The starting design was a 113-residue nanobody that sat against a guanylate kinase-like domain-containing protein from a Berkelbacteria bacterium, touching it with all three CDR loops. All structures and binding effects described here are model predictions, not experimental findings.

Target sequence: MKPVPVLVVGPSGVGKNVIIDRIVPMFPNLEFYKTTTTRPQRTPGEDKYHFVSEEAFTRLIEAGAFLEWEEFDHHRYGTQIRHLREILDRGQYPVPRSAIDVRGVVSYKRTFPGTLAIFIAYESLGDMPDRLRRTRPMMTEQDIAGRLAIAQREMEQQDVCEATVINRAGKLDEAVEEVAQIIEHHLGLRRHSASGSVPGTQGGA

Starting nanobody: QVQLQESGGGLVQPGGSLRLSCAASGTLFRYSKMGWYRQAPGKERELVASIGPSGSTNYAESVEGRFTISRDNVKNTLYLQMNSLKPEDTAMYYCRDFLSKSWGQGTQVTVSS

Residues are numbered sequentially along each chain, not by an antibody scheme. In CDR1, the binder's Y31 and K33 made backbone-to-backbone hydrogen bonds with the target's T164, in a strand, and E162, in the loop before it. K33 also formed a salt bridge with target D159. Along a target helix, binder L28 rested on I182 and H185, Y31 leaned on E178 and I182, and R30 paired with E178. In CDR2, P53 lay against target T164 and S54 hydrogen-bonded to Q158. From CDR3, L99 nestled among the target's E162, A163 and H186.

Every substitution was made in the binder, on the best design so far, called the parent sequence.

Trial 1 combined S56R in CDR2 with K101N in CDR3. Of the two, parent sequence and variant, the better predicted binder was the variant. S56 had made no lasting contact, whereas arginine lay along the target's E156, Q158 and D159 and formed a salt bridge with D159. Binder N58 also gained a hydrogen bond to D159. K101 had only grazed target G114, and asparagine made no steady contact. A long, positive side chain suits this acidic patch, making R56 the likelier contributor, though it was not tested alone. Both substitutions were carried forward.

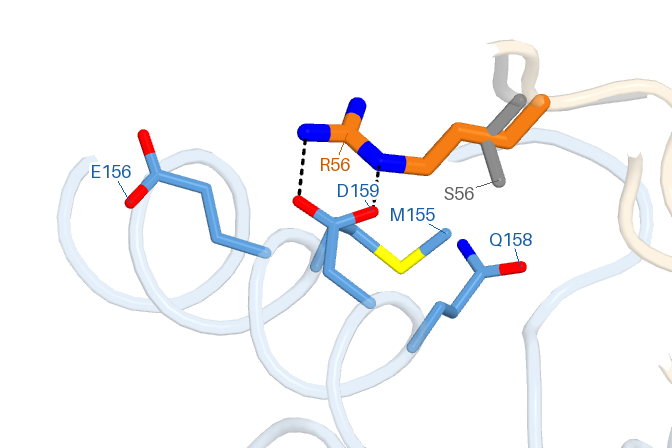
S56R near the target's E156, Q158 and D159, with the old side chain in gray, the new one in orange and target residues in blue. In every panel, a dashed line is a polar contact in that particular model; the text counts only contacts that most of the models share.

Trial 2 made Y31N in CDR1. With this substitution, the modelled association with the target seemed to hold. Asparagine kept the backbone pairing with target T164 and the contact with I182. It gave up tyrosine's packing on E178 and hydrogen bond to Q181, but hydrogen-bonded to E178 and the T164 backbone. The new polar contacts may have offset the loss of the ring. The parent sequence stayed.

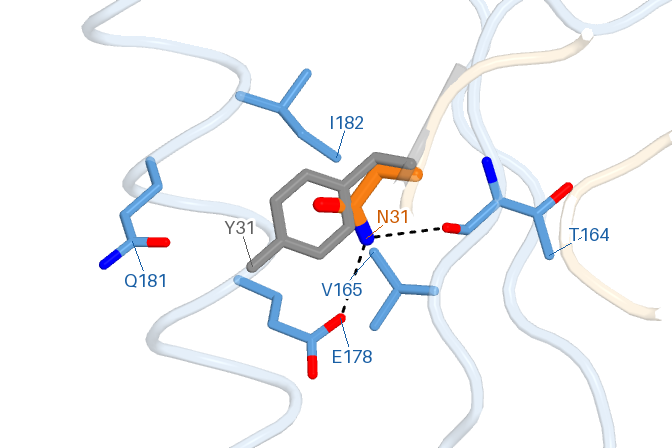
Y31N beside the target's T164, E178, Q181 and I182.

Trial 3 paired S54T in CDR2 with F98Y in CDR3. Predicted binding by the variant surpassed that of the parent sequence. Threonine preserved serine's hydrogen bond to target Q158 and, with its extra methyl group, also packed against I166. F98 had rested on target E162, which tyrosine only brushed. Elsewhere, the backbone of binder G26 gained a hydrogen bond to H185, while N58 lost its bond to D159. Threonine's added nonpolar contact is a plausible cause, but the credit cannot be divided. Both substitutions were kept.

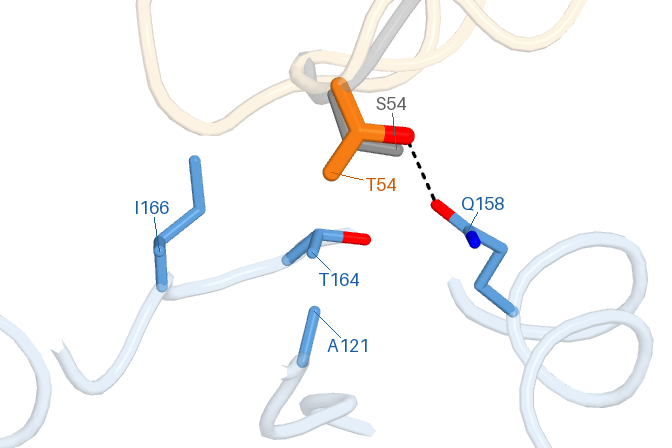
S54T with the target's A121, Q158, T164 and I166.

Trial 4 tried Y31N again, on the updated parent sequence. Incorporating it was not predicted to alter affinity. Asparagine again traded packing on target E178 for hydrogen bonds to E178 and the T164 backbone, while the backbone pairing and I182 contact persisted. Binder G26 lost its bond to H185 at no evident cost. Tyrosine remained.

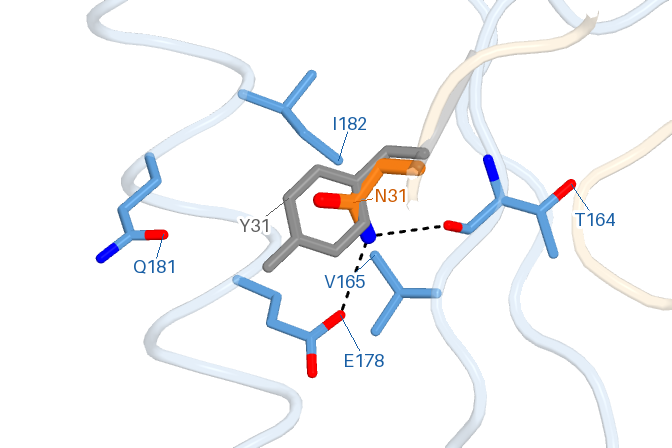
Y31N among the target's T164, V165, E178 and I182.

Trial 5 tested T54F. The computed verdict was a severely impaired binder. Phenylalanine packed on the target's T164 and I166 but had no hydroxyl to bond with Q158, as both serine and threonine had done. The lost bond, or the bulk of a ring where small residues had fitted, probably outweighed the added nonpolar surface. T54 was retained.

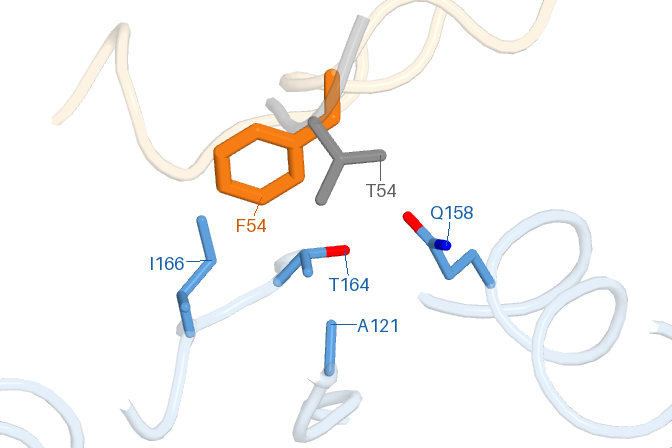
T54F next to the target's Q158, T164 and I166.

Trial 6 introduced Y31R and L99I. Given these, the variant was expected to fall far short of the parent sequence in binding the target. Arginine formed a salt bridge with target E178, but left I182 and came near the like-charged R168. Isoleucine, which branches closer to the backbone than leucine, kept contact with A163 and I182 and the backbone hydrogen bond to H186, yet no longer packed on E162 or H186. Either charge repulsion or poorer fit could have been responsible, and neither substitution was kept.

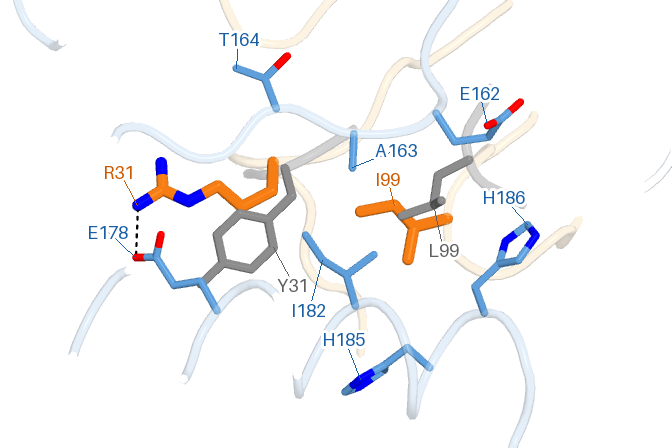
Y31R and L99I with the target's E162, A163, E178, I182 and H186.

Trial 7 made G52V in CDR2. Between this variant and the parent sequence, the prediction favored the variant. Glycine, which has no side chain, had made no steady contact, whereas valine packed against target Q158. Even a polar residue like glutamine offers methylene groups to lean on, and valine probably filled empty space beside them. V52 joined the parent sequence.

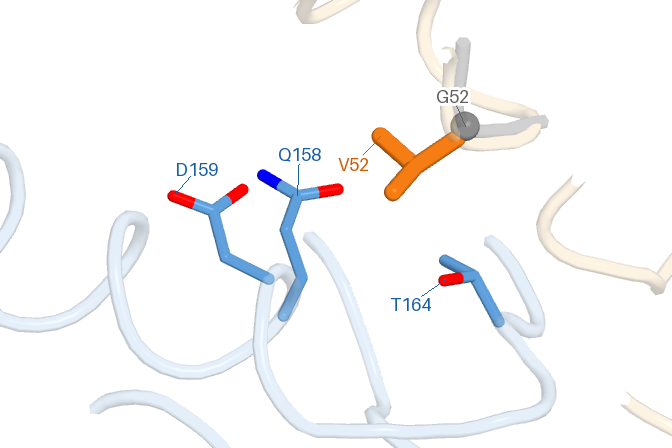
G52V near the target's Q158, D159 and T164.

Trial 8 combined K33G and R56K. With these, the modelled association seemed to deteriorate. Glycine kept the backbone pairing with target E162 but lost lysine's hydrogen bond to the D159 backbone. K56 preserved the salt bridge with D159 and the contact with E156, but not arginine's packing on Q158 and D159. Binder V52 and N58 picked up contacts with D159, apparently without making up the difference. Charge at 56 was thus not enough to sustain this variant, though either substitution may have caused the decline. Both were discarded.

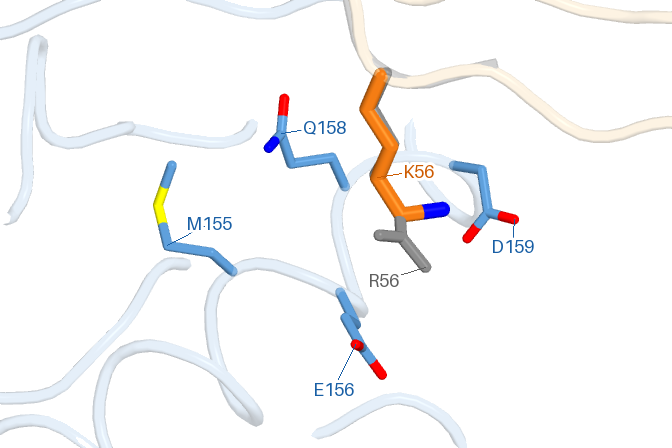
R56K alongside the target's E156, Q158 and D159.

Trial 9 brought in S32A in CDR1 and G55D in CDR2. The variant's predicted binding resembled that of the parent sequence. Position 32 only skimmed target E162 as either serine or alanine, and position 55 made no steady contact as glycine or aspartate. Both side chains seemed peripheral, despite having neighbors at the interface, and the parent sequence stood.

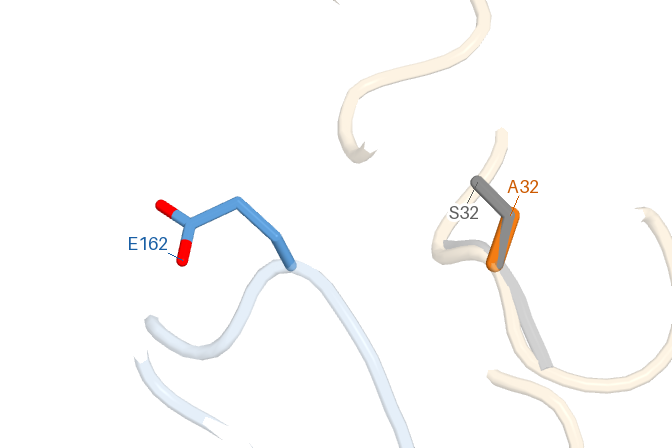
S32A beside the target's E162.

Trial 10 tested Y31H, which was expected to leave affinity unchanged. Histidine's smaller ring reproduced tyrosine's packing on the target's E178 and I182, kept the backbone pairing with T164 and added a hydrogen bond to that residue's backbone. Binder R56 lost its packing on D159. As with asparagine, the shared backbone pairing and I182 contact may have mattered more than the particular side chain. Y31 stayed.

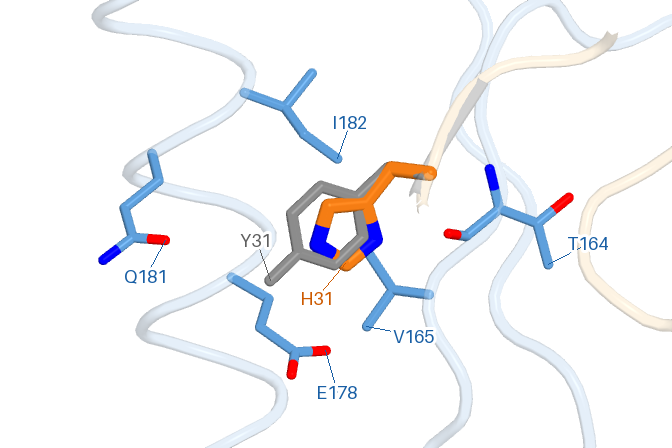
Y31H with the target's T164, E178 and I182.

Trial 11 made L99F, and the prediction was of a much weaker binder. Phenylalanine touched the same target residues as leucine, namely E162, A163, I182 and H186, but the backbone hydrogen bond to H186 disappeared, as did binder R56's packing on D159. The larger, rigid ring may have pushed the loop out of position. Touching the same residues need not mean fitting equally well. Leucine was retained.

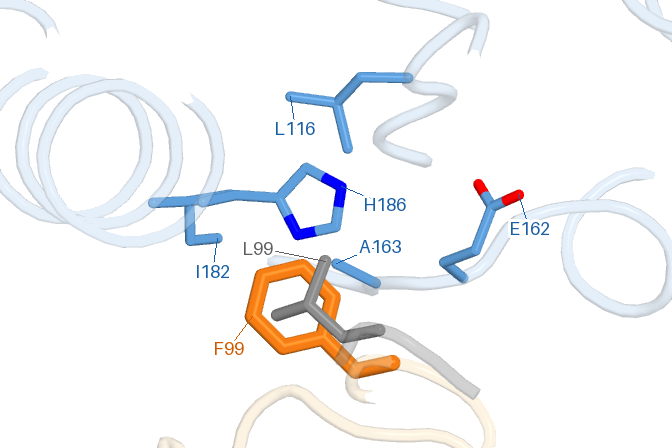
L99F among the target's E162, A163, I182 and H186.

Trial 12 paired L28I with L99F. This variant was expected to bind far less well than the parent sequence. The leucines had together covered the target's I182, H185 and H186, but the variant could not be placed reliably, so its contacts offer no explanation. Because L99F alone had been very costly, little can be concluded about L28I. Neither was adopted.

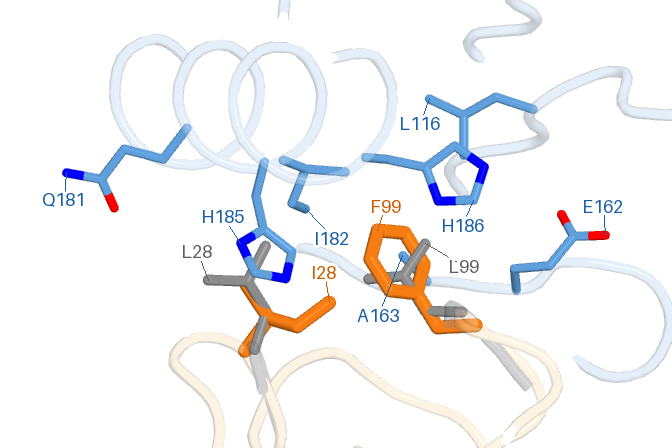
L99F and L28I near the target's A163, I182, H185 and H186.

Trial 13 combined G26V and S32I, both in CDR1. Of the variant and the parent sequence, neither was the better predicted binder. Valine lost glycine's faint contact with target H185, and isoleucine merely grazed E162, as serine had. Binder Y31 gained a hydrogen bond to E178, while L99 lost contact with A163. The added nonpolar bulk apparently found little to pack against, and the parent sequence was unchanged.

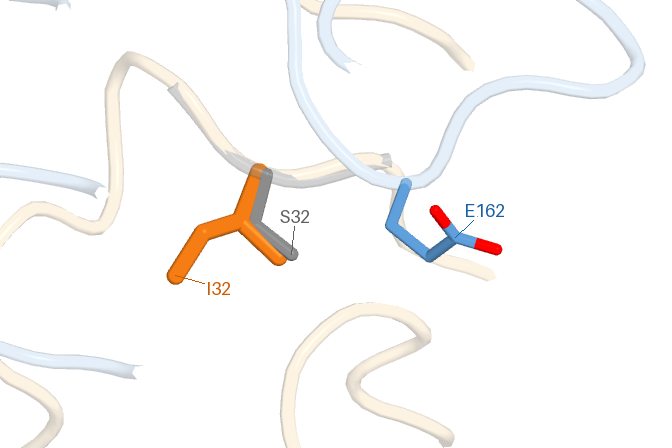
S32I next to the target's E162.

Trial 14 introduced Y31Q and L99Q. With these substitutions, computed binding appeared to weaken. Q31 behaved much like asparagine, keeping the target's T164 and I182 and hydrogen-bonding to E178. Q99 retained the backbone bond to H186, touched I182 and bonded to its backbone, but no longer packed on E162, A163 or H186. Since a similar amide had been tolerated at 31, the loss of leucine's packing is the likelier cause, although this was not isolated. Both were dropped.

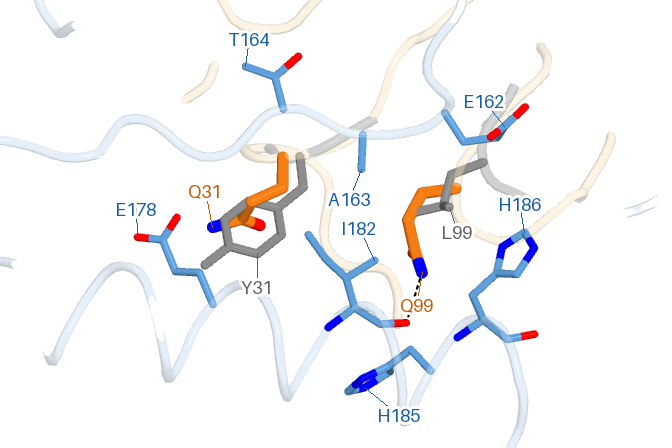
L99Q and Y31Q with the target's E162, A163, T164, E178, I182 and H186.

Trial 15 made G26M. Modelled binding by the variant matched that of the parent sequence. Glycine had been only marginally in touch with target H185, and methionine, for all its length, found no steady partner. Like the valine result, this suggested a position outside the working interface. G26 remained.

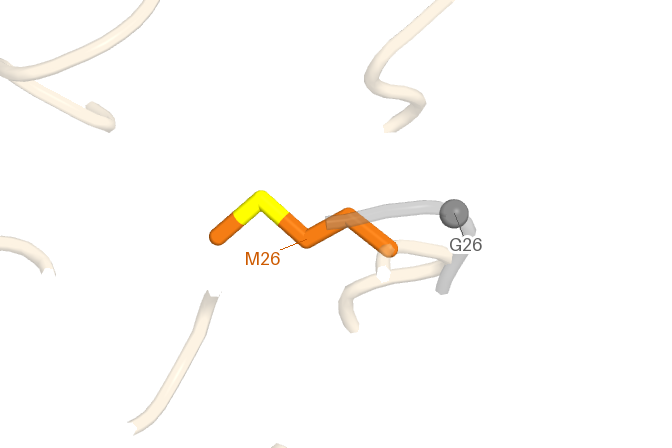
G26M, with no target residue close enough to be drawn.

Trial 16 tested R30T in CDR1. Incorporating it was predicted to make little difference to affinity. In the parent sequence, R30 no longer had its original salt bridge with target E178 and instead lay near the positive R168. Threonine removed that pairing of like charges but made no steady contact itself, so any repulsion had probably been mild. Arginine stayed.

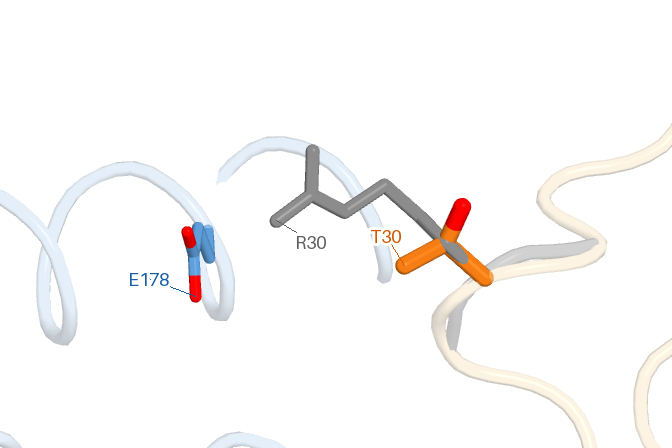
R30T near the target's E178.

Trial 17 combined Y98E and L99Y in CDR3. The computed result was a greatly impaired binder. No trustworthy binding arrangement emerged, so the new contacts are unknown. Tyrosine at 99 may have fitted poorly between the target's A163, I182 and H186, as phenylalanine seemed to. Glutamate at 98 also put a negative charge where the old side chain had brushed target E162. Neither substitution was kept.

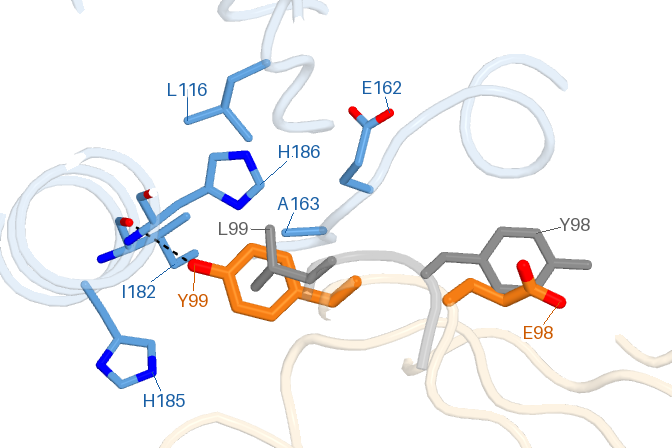
L99Y and Y98E by the target's E162, A163, I182 and H186.

Trial 18 paired L28N in CDR1 with P53Y in CDR2. Given these, the variant was expected to trail the parent sequence by a wide margin. Asparagine stayed against target H185 and hydrogen-bonded to it, but lost leucine's nonpolar contact with I182. Tyrosine packed on I166 in place of proline's partner, T164, and binder R56 lost its packing on D159. Uncovering I182 or exchanging a compact, loop-stiffening proline for a large ring could each explain the loss. Both were discarded.

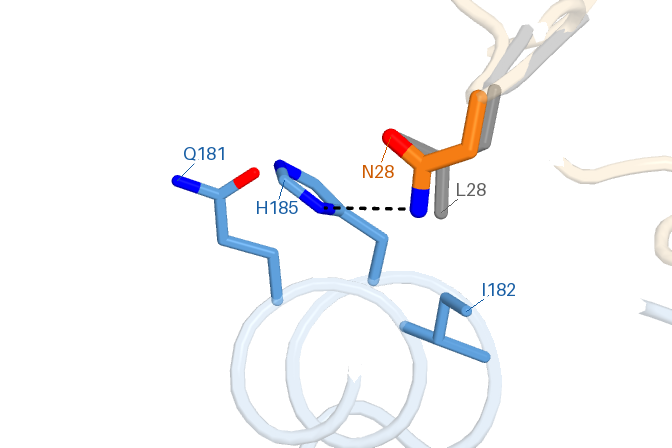
L28N beside the target's Q181, I182 and H185.

The best design overall was the one reached in trial 7, carrying G52V, S54T, S56R, F98Y and K101N. It was predicted to bind far better than the starting design, with a confidently modelled interface.

Final nanobody: QVQLQESGGGLVQPGGSLRLSCAASGTLFRYSKMGWYRQAPGKERELVASIVPTGRTNYAESVEGRFTISRDNVKNTLYLQMNSLKPEDTAMYYCRDYLSNSWGQGTQVTVSS

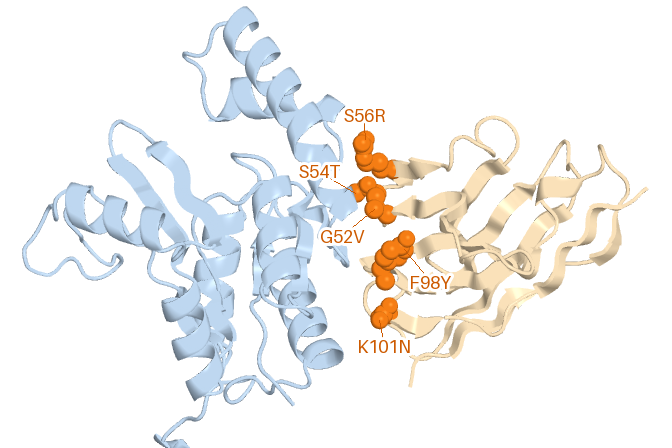
The final complex, with the target in pale blue, the binder in pale orange and the side chains that differ from the start as orange spheres.

For this target, the predictions favor a binder that pairs its backbone with T164 and E162, through positions 31 and 33, and covers the nonpolar surface around I182. Leucine at binder position 99 best suited the space bounded by the target's E162, A163, I182 and H186. Every variant that replaced it was predicted to bind worse, although only phenylalanine was tested alone. Position 31 accepted tyrosine, histidine or asparagine, all of which reached I182.

Around the target's E156, Q158 and D159, the predictions favor valine at binder position 52, a small hydroxyl-bearing residue such as threonine at 54 and, on less direct evidence, arginine at 56. L28, K33 and P53 appear worth keeping, though each was changed only alongside another residue. The substitutions tried at 26, 30, 32 and 55 made little predicted difference. The clearest things to avoid are aromatic rings at 54 and 99, and arginine at 31, close to the target's R168, is also suspect.